Antibody variants against a YceI family protein

The target is a YceI family protein from Cytophagales: MTIIFNYLFTQTRDGFITRVPVRIQAGGLLEKGINLDTFNLNGVDLHQWMGKSLDVDIEGGIYSISGLADQ

The starting antibody Fv, with VH and VL each numbered sequentially, is: VH: QVQLVQSGAEVKKPGASVKVSCKASGYTSTAYFINWVRQATGQGLEWMGWMVSDSDYTGYAQKFQGRVTMTRNTSISTAYMELSSLRSEDTAVYYCARELTLVLGSVSSDDDVWGQGTTVTVSS VL: QSVLTQPPSVSAAPGQKVTISCSGSSSNERKGFVYWYQQLPGTAPKLLIYSDNQRASGIPDRFSGSKSGTSATLGITGLQTGDEADYYCGTLDVSLNGAAVFGGGTKLTVL

Predicted structure:
């Protein structure tokens, strides 16, 4: 399904906070509310995802992000 | 073009619960981000929490943890905020807001959509 | 708890300039950008300034924001009677898992 990045993360000055449990590509589980003190994670520059739609699979309440949605 | 219409004013006794509704109208996606903010008479804004409309995921302000529940009914595009164990200091106007830029942290979102507010009065 | 501190009120004549301060107990705990909201009497708040110093769509350039250290400032020049409102600063508190925090509000009177 398609979900906007900013629904799953909020930006801080030093990185992002997760709003829901997520996996980024082949990465490990990031629990809800984790403060990420980085803009680059698992080879992804998260700035490039700001305001954009993501390709997401939801299983067991975990939001698995494969990348930007095709559009 | 999106509008948020909230339920009408409520009068409650201490110890009761209140459930405020917030219905989205106009064009909307199936998933959106809803916040609840309250304001006591002559007082400032107080953020209560957020919910993603298509999931059970919520983030509550610590002050309201254990008393607030945010839910949804997607078939009627309506979000709910329920506050239990009401006290006189819970007397306030309660707003729902879509997207709330402060919480989203979006660099491109510059328009919040707010409901008209729901007055809740808690009196003995 | 950490609180954003604003003066309770400010006033100035039409055409003049006013500044409204917003200071936190610790900038290191916030890590969030500063936002400014206008609330006209009897209405819901409206976003003025996002990300410290960016004007929201449709907001005239006589409204400005800045941040230095633990303090942020909303500036309003060319004051108009329609600017009479309550003004709130807000930010994210990272120590509270990204909870939003608002200042106590500043009532602007245009005399």
């Amino acid at each position: 399904m398609t979900i906007i990045f900013n629904y799953l993360f909020t930006q801080t000055r030093d990185g992002f906070i997760t709003r829901v449990p997520v996996r980024i590509q082949a990465g490990g589980l990031l629990e809800k509310g984790i403060n990420l003190d980085t803009f680059n994670l698992n080879g992804v520059d998260l700035h490039q995802w700001m305001g954009k739609s993501l390709d997401v699979d939801i299983e067991g309440g975990i939001y698995s992000i494969s990348g930007l949605a095709d559009q | 073009q999106v509008q948020l219409v909230q339920s009408g004013a409520e009068v409650k006794k201490p110890g009761a619960s209140v459930k405020v509704s917030c219905k989205a109208s106009g064009y909307t996606s199936t998933a959106y981000f809803i916040n609840w903010v309250r304001q006591a008479t002559g007082q400032g804004l107080e953020w209560m929490g957020w919910m993603v409309s298509d999931s059970d995921y919520t983030g509550y302000a610590q002050k309201f943890q254990g008393r607030v529940t945010m839910t949804r009914n997607t078939s009627i595009s309506t979000a709910y905020m329920e506050l239990s164990s009401l006290r006189s200091e819970d007397t306030a106007v309660y707003y729902c807001a879509r997207e709330l830029t402060l919480v989203l942290g979006s660099v491109s979102s510059d328009d919040d959509v707010w409901g008209q507010g729901t007055t809740v009065t808690v009196s003995s | 708890q950490s609180v954003l501190t604003q003066p309770p009120s400010v006033s100035a004549a039409p055409g003049q300039k006013v500044t409204i301060s917003c200071s936190g107990s610790s900038s290191n705990e916030r890590k969030g950008f500063v936002y400014w909201y206008q609330q006209l009497p009897g209405t819901a708040p409206k976003l003025l300034i996002y990300s410290d110093n960016q004007r929201a769509s449709g907001i005239p350039d006589r409204f400005s924001g800045s941040k230095s250290g633990t303090s942020a400032t909303l500036g309003i020049t060319g004051l108009q009677t329609g600017d009479e409102a309550d003004y709130y600063c807000g930010t994210l508190d990272v120590s509270l898992n990204g909870a939003a925090v608002f200042g106590g509000g500043t009532k602007l009177t245009v005399l």

All structures and binding effects described here come from computation rather than measurement.

If we make VH L104A and VL K31L, do we lose predicted affinity? Yes, it falls sharply. In the starting design, VH Leu104 rests against target Asn6 and its backbone hydrogen-bonds to target Arg19. VL Lys31 pairs backbone to backbone with target Arg13 and forms a salt bridge with target Asp37. Alanine offers less packing surface and leucine has no charge, so either mutation could be responsible, but the variant cannot be placed reliably on the target. The start remains the running best.

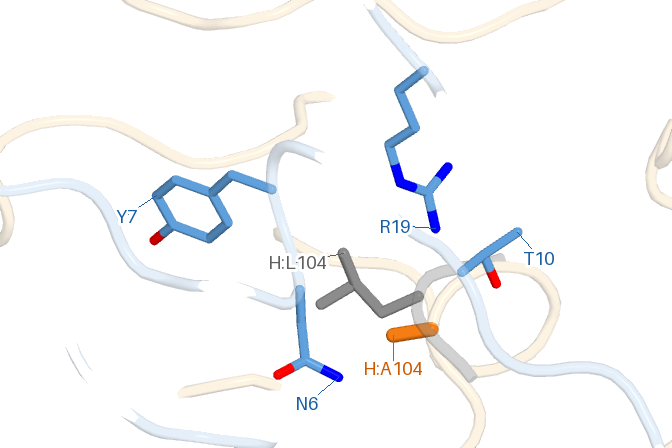
VH L104A is overlaid on the earlier pose near target Asn6 and Arg19, with the old side chain gray, the new one orange and target residues blue. Dashes in these pictures mark polar contacts in a single prediction; the discussion ignores those that don't recur across predictions.

Is the antibody predicted to bind better with VH L104I and VH S106F? No, about the same. VH Ile104 trades leucine's contacts for a backbone hydrogen bond to target Asn6 and packing against target Tyr7. VH Ser106 only grazes target Asn6 and Met50, whereas the larger phenylalanine lies against target Asn6 and Gly51. The rearranged contacts bring no net benefit, and neither mutation is kept.

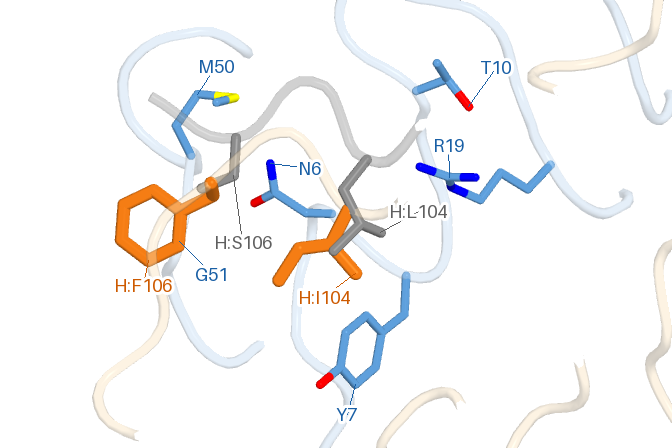
VH L104I and S106F are shown with target Asn6, Tyr7, Met50 and Gly51.

What happens to predicted affinity when VH V103T and VL E29I are introduced? It rises greatly. VH Thr103 keeps valine's backbone hydrogen bond to target Thr10 but loses the one to target Arg19. VL Glu29 has no stable contact, while isoleucine there bonds through its backbone to target Arg13. VL Arg30 gains a salt bridge with target Asp14, and VH Leu104 a backbone bond with target Gln11, although packing is lost between VH Leu104 and target Asn6 and between VL Leu92 and target Thr10. Removing a negative charge may help CDR-L1 settle beside target Asp14, but neither mutation is tested alone. Both enter the running best.

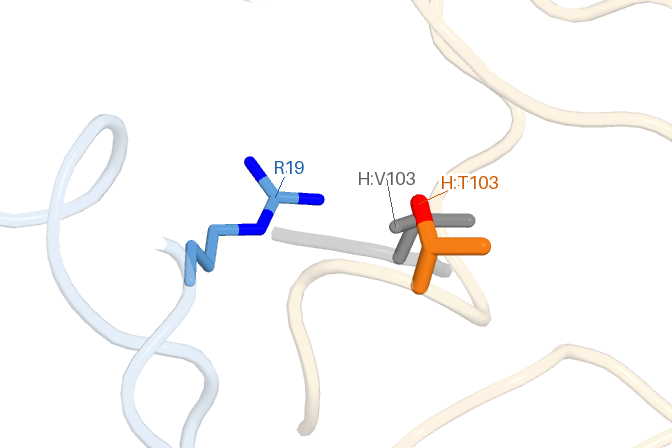
VH V103T is shown with target Arg19.

Is modelled binding preserved, improved or reduced following VL D52N and VL V94I? Greatly reduced. In the running best, VL Asp52 forms a salt bridge with target Arg13, and VL Val94 sits against target Ile17 and Asn35. Asparagine has aspartate's shape without its charge, so losing that ion pair is a plausible cause. With no dependable model of the new complex, this remains an inference. The pair is dropped.

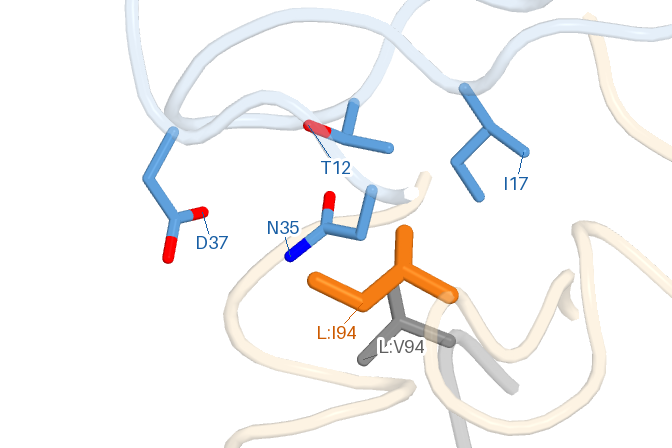
VL V94I is overlaid on the earlier pose beside target Thr12, Ile17, Asn35 and Asp37.

Which word describes the predicted binding consequence of VH Y57F with VL F33D? Decline, and a large one. Beforehand, VH Tyr57 packs against target Tyr7 and Tyr63, and VL Phe33 against target Thr12 and Arg13. The VH mutation removes only a hydroxyl, while the VL mutation replaces a broad ring with a short, charged group and seems the likelier cause. The new contacts are too uncertain to confirm this, and the running best stands.

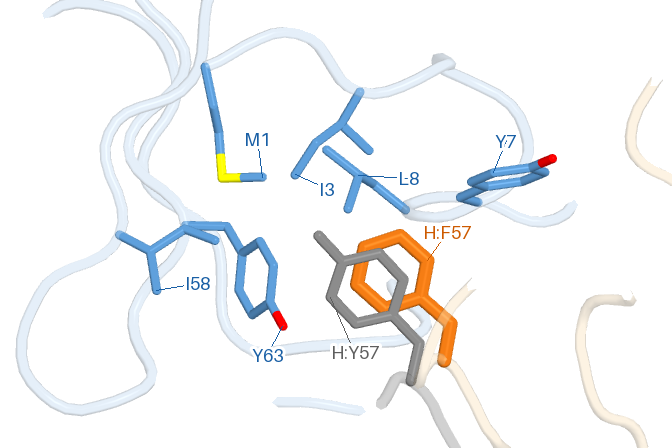
VH Y57F is shown among target Ile3, Tyr7, Leu8 and Tyr63.

Do VH Y32L and VH T103D weaken or strengthen the antibody's predicted grip? Neither, it is essentially unchanged. VH Tyr32 only brushes target Tyr7, so little is given up when leucine makes no lasting contact. VH Asp103 loses threonine's backbone bond to target Thr10 and just reaches target Gln11. Meanwhile VH Leu104 regains its packing on target Asn6 and loses its bond to target Gln11. These exchanges may balance out, and neither mutation is carried forward.

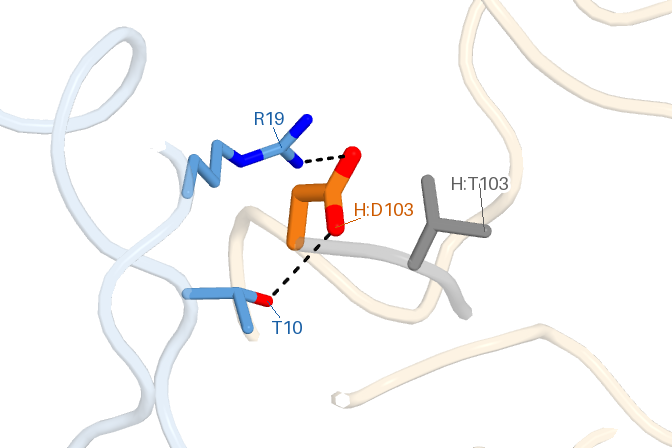
VH T103D is shown near target Thr10 and Arg19, with the earlier binder overlaid on the new pose.

If we make VL G32Q and VL N97Y, do we lose computed affinity? Yes, a great deal. The backbone of VL Gly32 hydrogen-bonds to target Arg13, and VL Asn97 lies against target Gly33. Glycine allows close approaches and turns that glutamine may not, and tyrosine needs more room than asparagine. Crowding at either site is possible, though no trustworthy pose emerges to show it. Both are discarded.

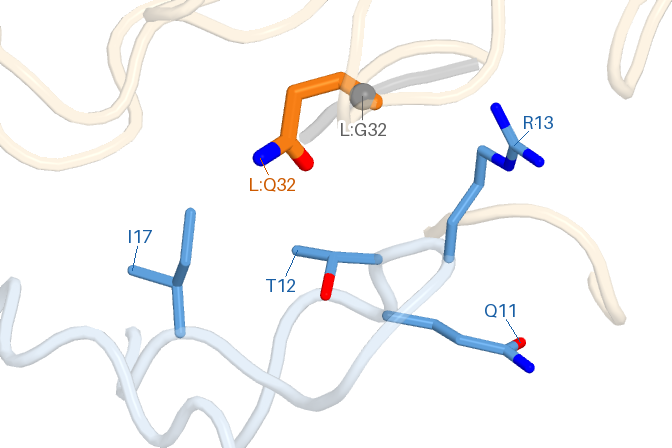
VL G32Q is shown with target Gln11, Thr12, Arg13 and Ile17.

Is the antibody expected to bind better with VH S106D and VL L92D? No, far worse. VH Ser106 has no regular partner in the running best, and VL Leu92 lightly touches target Thr10, Gln11, Thr12 and Ile17. Such sparse contacts do not explain the loss, and the variant's position is unresolved. One possibility is that a new carboxylate must shed water without finding a compensating partner. The running best is unchanged.

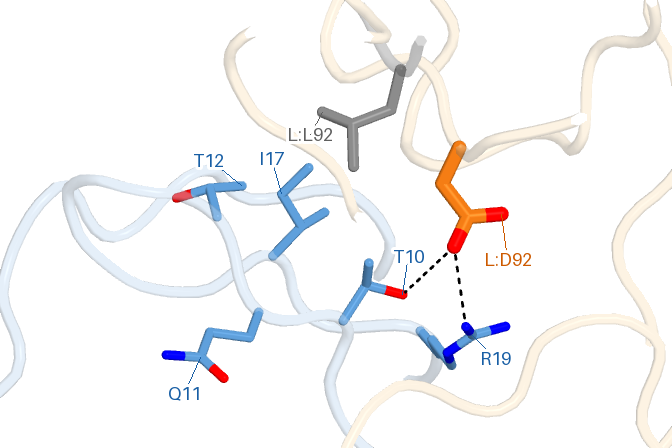
VL L92D is shown with target Thr10, Gln11, Thr12, Ile17 and Arg19.

What happens to modelled affinity when VL K31L and VL D52N are introduced together? It falls steeply. VL Lys31 forms salt bridges with target Asp14 and Asp37 and a backbone bond with target Arg13, whose charge VL Asp52 complements. With both antibody charges removed, the complex adopts a different arrangement: VL Leu31 merely grazes target Ile4, and VL Asn52 has no steady partner. This suggests that charge pairing helps orient VL on the target. Neither mutation is kept.

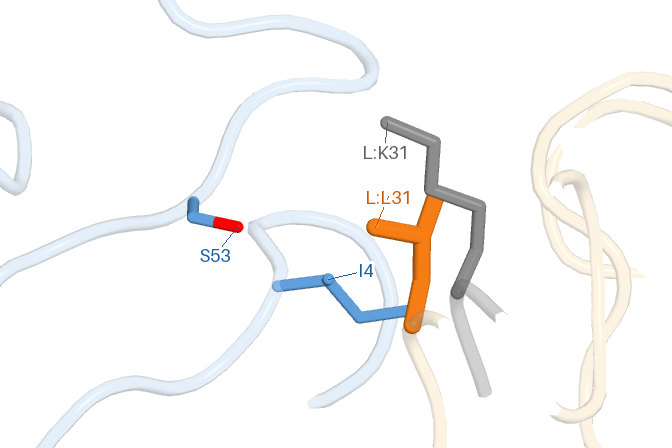
VL K31L is shown near target Ile4 and Ser53, with the earlier binder overlaid on the new pose.

Is predicted binding preserved, improved or reduced following VH Y57D and VL G98L? Reduced. VH Asp57 gives up tyrosine's packing on target Tyr7, but stays against target Tyr63 and hydrogen-bonds to it. VL Gly98 scarcely meets target Ile17, whereas leucine presses on target Ile17 and Arg19. The antibody shifts, bringing VH Thr30 and Ala31 onto the target's N-terminal residues. It also separates VH Trp50 from target Arg19, VH Val52 from target Tyr7 and VL Lys31 from target Asp37. The new contacts apparently fail to repay these losses, and the pair is set aside.

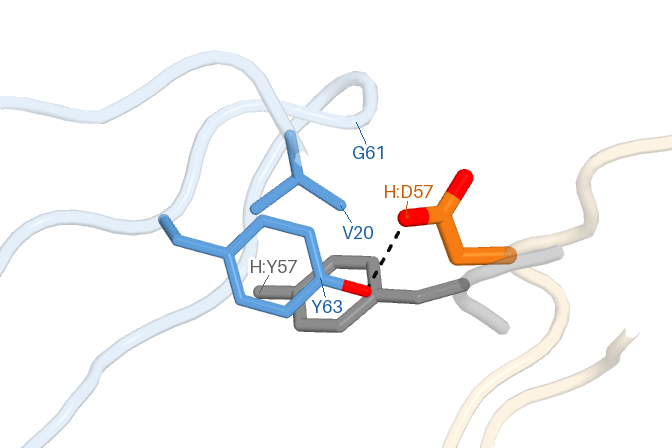
VH Y57D is shown near target Val20, Gly61 and Tyr63, with the earlier binder overlaid on the new pose.

What is the predicted binding consequence of VH L100P with VH L102Q? Improvement. Neither leucine contacts the target consistently, nor does the new proline, and VH Gln102 only skims target Thr10. VH Leu104 even loses its backbone bond to target Gln11, so the contacts do not account for the gain. Proline might restrain CDR-H3, or glutamine might better suit an exposed site. Both mutations join the running best.

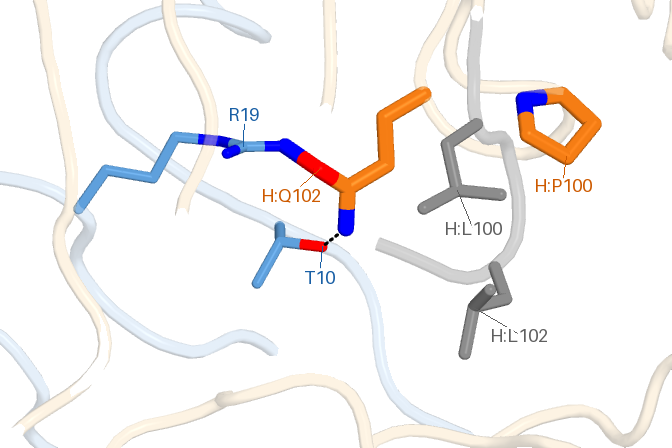
VH L100P and L102Q are shown with target Thr10 and Arg19, with the earlier binder overlaid on the new pose.

Do VL R30G and VL K31L weaken or strengthen the modelled grip? They weaken it greatly. VL Arg30 loses its salt bridge to target Asp14, leaving a glycine that hardly reaches target Arg13. VL Leu31 retains lysine's backbone bond to target Arg13 but cannot pair with target Asp14 or Asp37. Because that backbone bond survives, the positive side chains appear to matter in their own right, although glycine may also loosen the loop. The running best keeps both charges.

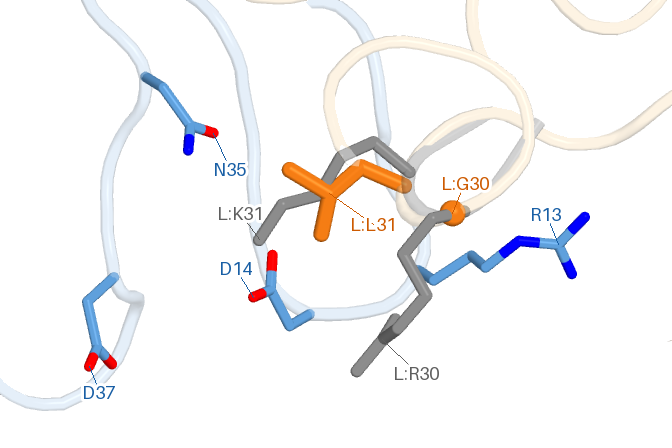
VL R30G and K31L are shown with target Arg13, Asp14, Asn35 and Asp37.

If we make VH Q102G and VH V107I, do we lose predicted affinity? No, it stays about level. Glycine removes the faint contact between VH Gln102 and target Thr10, and neither valine nor isoleucine at VH position 107 engages the target steadily. The glutamine side chain therefore seems unnecessary for the earlier gain. The running best stays as it is.

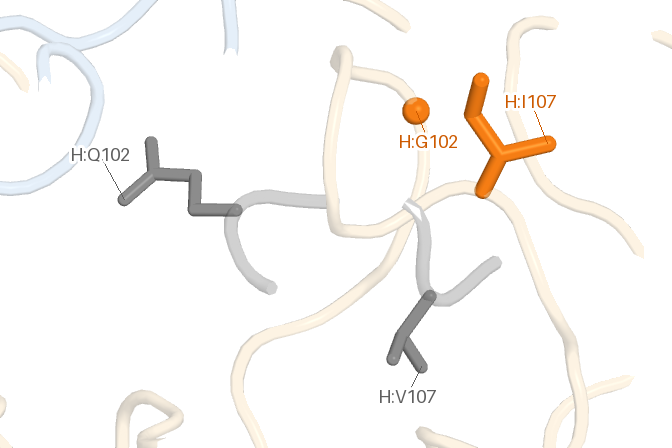
VH Q102G and V107I are shown with the earlier binder overlaid on the new pose and no target residue close enough to draw.

Is the antibody predicted to bind better with VH Y57D and VL V94I? No, about the same. VH Tyr57 packs against target Ile3, Tyr7 and Tyr63, while aspartate hydrogen-bonds to both tyrosines and rests against target Val20 and Tyr63. VL Ile94 keeps valine's partners, target Ile17 and Asn35. VH Ser55 also gains a hydrogen bond to target Tyr7, and VL Leu92 gains packing on target Ile17. Polar contacts seem able to substitute for the ring. Neither mutation is adopted, but their tolerance here points to VL D52N and VL G98L as the likelier causes of the earlier losses.

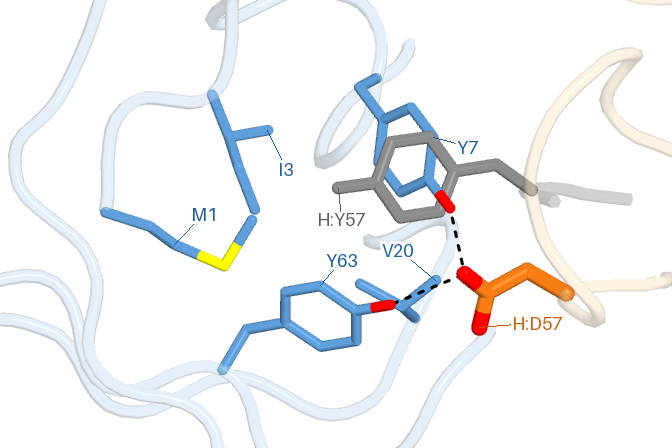
VH Y57D is shown with target Ile3, Tyr7, Val20 and Tyr63.

What happens to computed affinity when VL I29L and VL G98L are introduced? It drops sharply. VL Leu29 preserves isoleucine's backbone bond to target Arg13. VL Leu98 replaces glycine's slight contact with target Ile17 by packing on target Thr10 and Arg19, and the antibody again moves. VH Phe33 comes away from target Tyr7 and Arg19, and VH Val52 from target Tyr7. Both variants containing VL G98L shift and lose VH packing, which suggests that bulk here displaces the antibody. The pair is dropped.

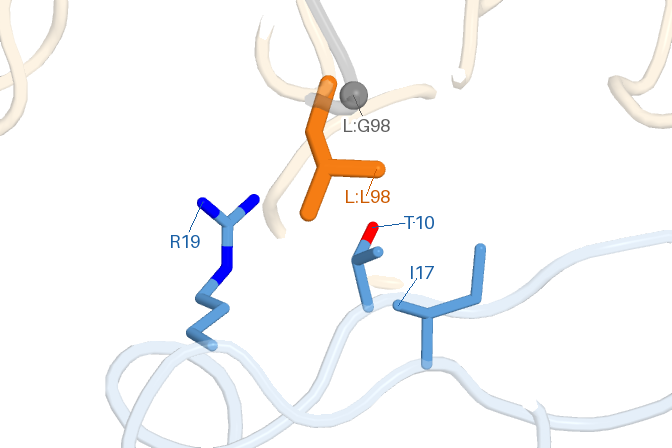
VL G98L is shown near target Thr10, Ile17 and Arg19, with the earlier binder overlaid on the new pose.

Is expected binding preserved, improved or reduced following VH E99D and VL F33S? Much reduced. VH Glu99 has no persistent target contact in the running best, whereas VL Phe33 lies across target Gln11, Thr12 and Arg13. Serine cannot cover that surface, and as with aspartate at this position, no reliable complex emerges. Losing the ring is the common thread, though shortening VH Glu99 could also disturb CDR-H3. Neither mutation is retained.

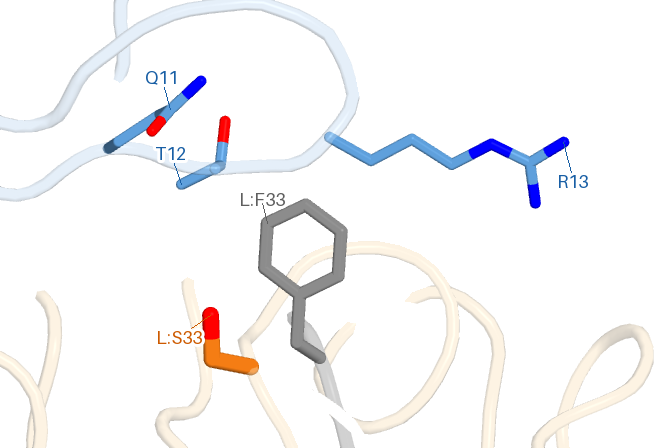
VL F33S is shown with target Gln11, Thr12 and Arg13.

Which word sums up the predicted binding effect of VL L92M with VL N97D? Decline. VL Leu92 packs against target Thr12, and the longer methionine also reaches target Thr10 and Ile17. VL Asp97 sits against target Gly33, just as asparagine does. The contacts leave the loss unexplained, although methionine's flexibility or the added negative charge could carry a cost. The running best stands.

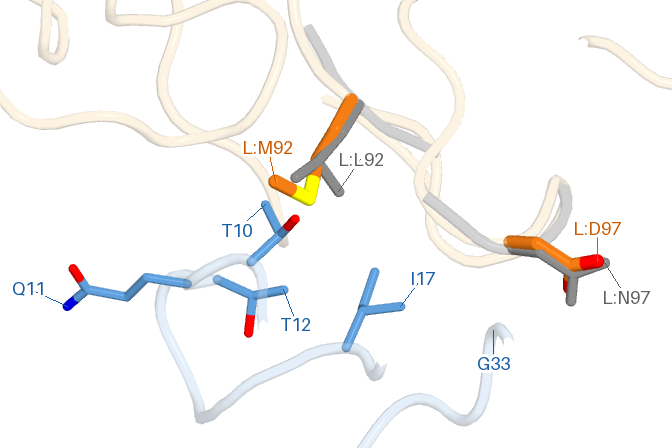
VL L92M and N97D are shown with target Thr10, Thr12, Ile17 and Gly33.

The best design overall carries VH L100P, VH L102Q, VH V103T and VL E29I: VH: QVQLVQSGAEVKKPGASVKVSCKASGYTSTAYFINWVRQATGQGLEWMGWMVSDSDYTGYAQKFQGRVTMTRNTSISTAYMELSSLRSEDTAVYYCAREPTQTLGSVSSDDDVWGQGTTVTVSS VL: QSVLTQPPSVSAAPGQKVTISCSGSSSNIRKGFVYWYQQLPGTAPKLLIYSDNQRASGIPDRFSGSKSGTSATLGITGLQTGDEADYYCGTLDVSLNGAAVFGGGTKLTVL

It is predicted to bind far better than the start, and its interface is modelled with moderate confidence.

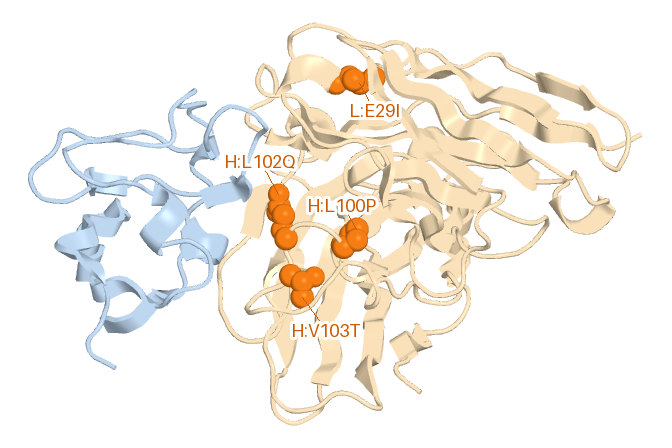
The whole final complex is shown with the target pale blue, the binder pale orange and side chains that differ from the start as orange spheres.

Against this target, the predictions favor complementary charges around the loop containing target Arg13. Positive VL Arg30 and Lys31 meet target Asp14, the lysine also reaches target Asp37, and negative VL Asp52 pairs with target Arg13. The backbones of VL Ile29, Lys31 and Gly32 hydrogen-bond to the same arginine, while the ring of VL Phe33 covers target Gln11 through Arg13. A medium hydrophobic side chain, valine or isoleucine, suits VL position 94 beside target Ile17.

On the VH side, the models favor keeping aromatic Phe33 and Trp50 against target Arg19, and VH Phe33 and Val52 against target Tyr7. VH position 57 appears to accept either tyrosine's packing or aspartate's hydrogen bonds, and CDR-H3 tolerates several substitutions. The predictions argue against neutralizing the VL salt bridges, replacing the VL Phe33 ring with a small polar group, or adding bulk at VL Gly98. Less certainly, since each appears in only one paired variant, they disfavor enlarging VL Gly32 or Asn97 and placing aspartate at VL position 92 or 97.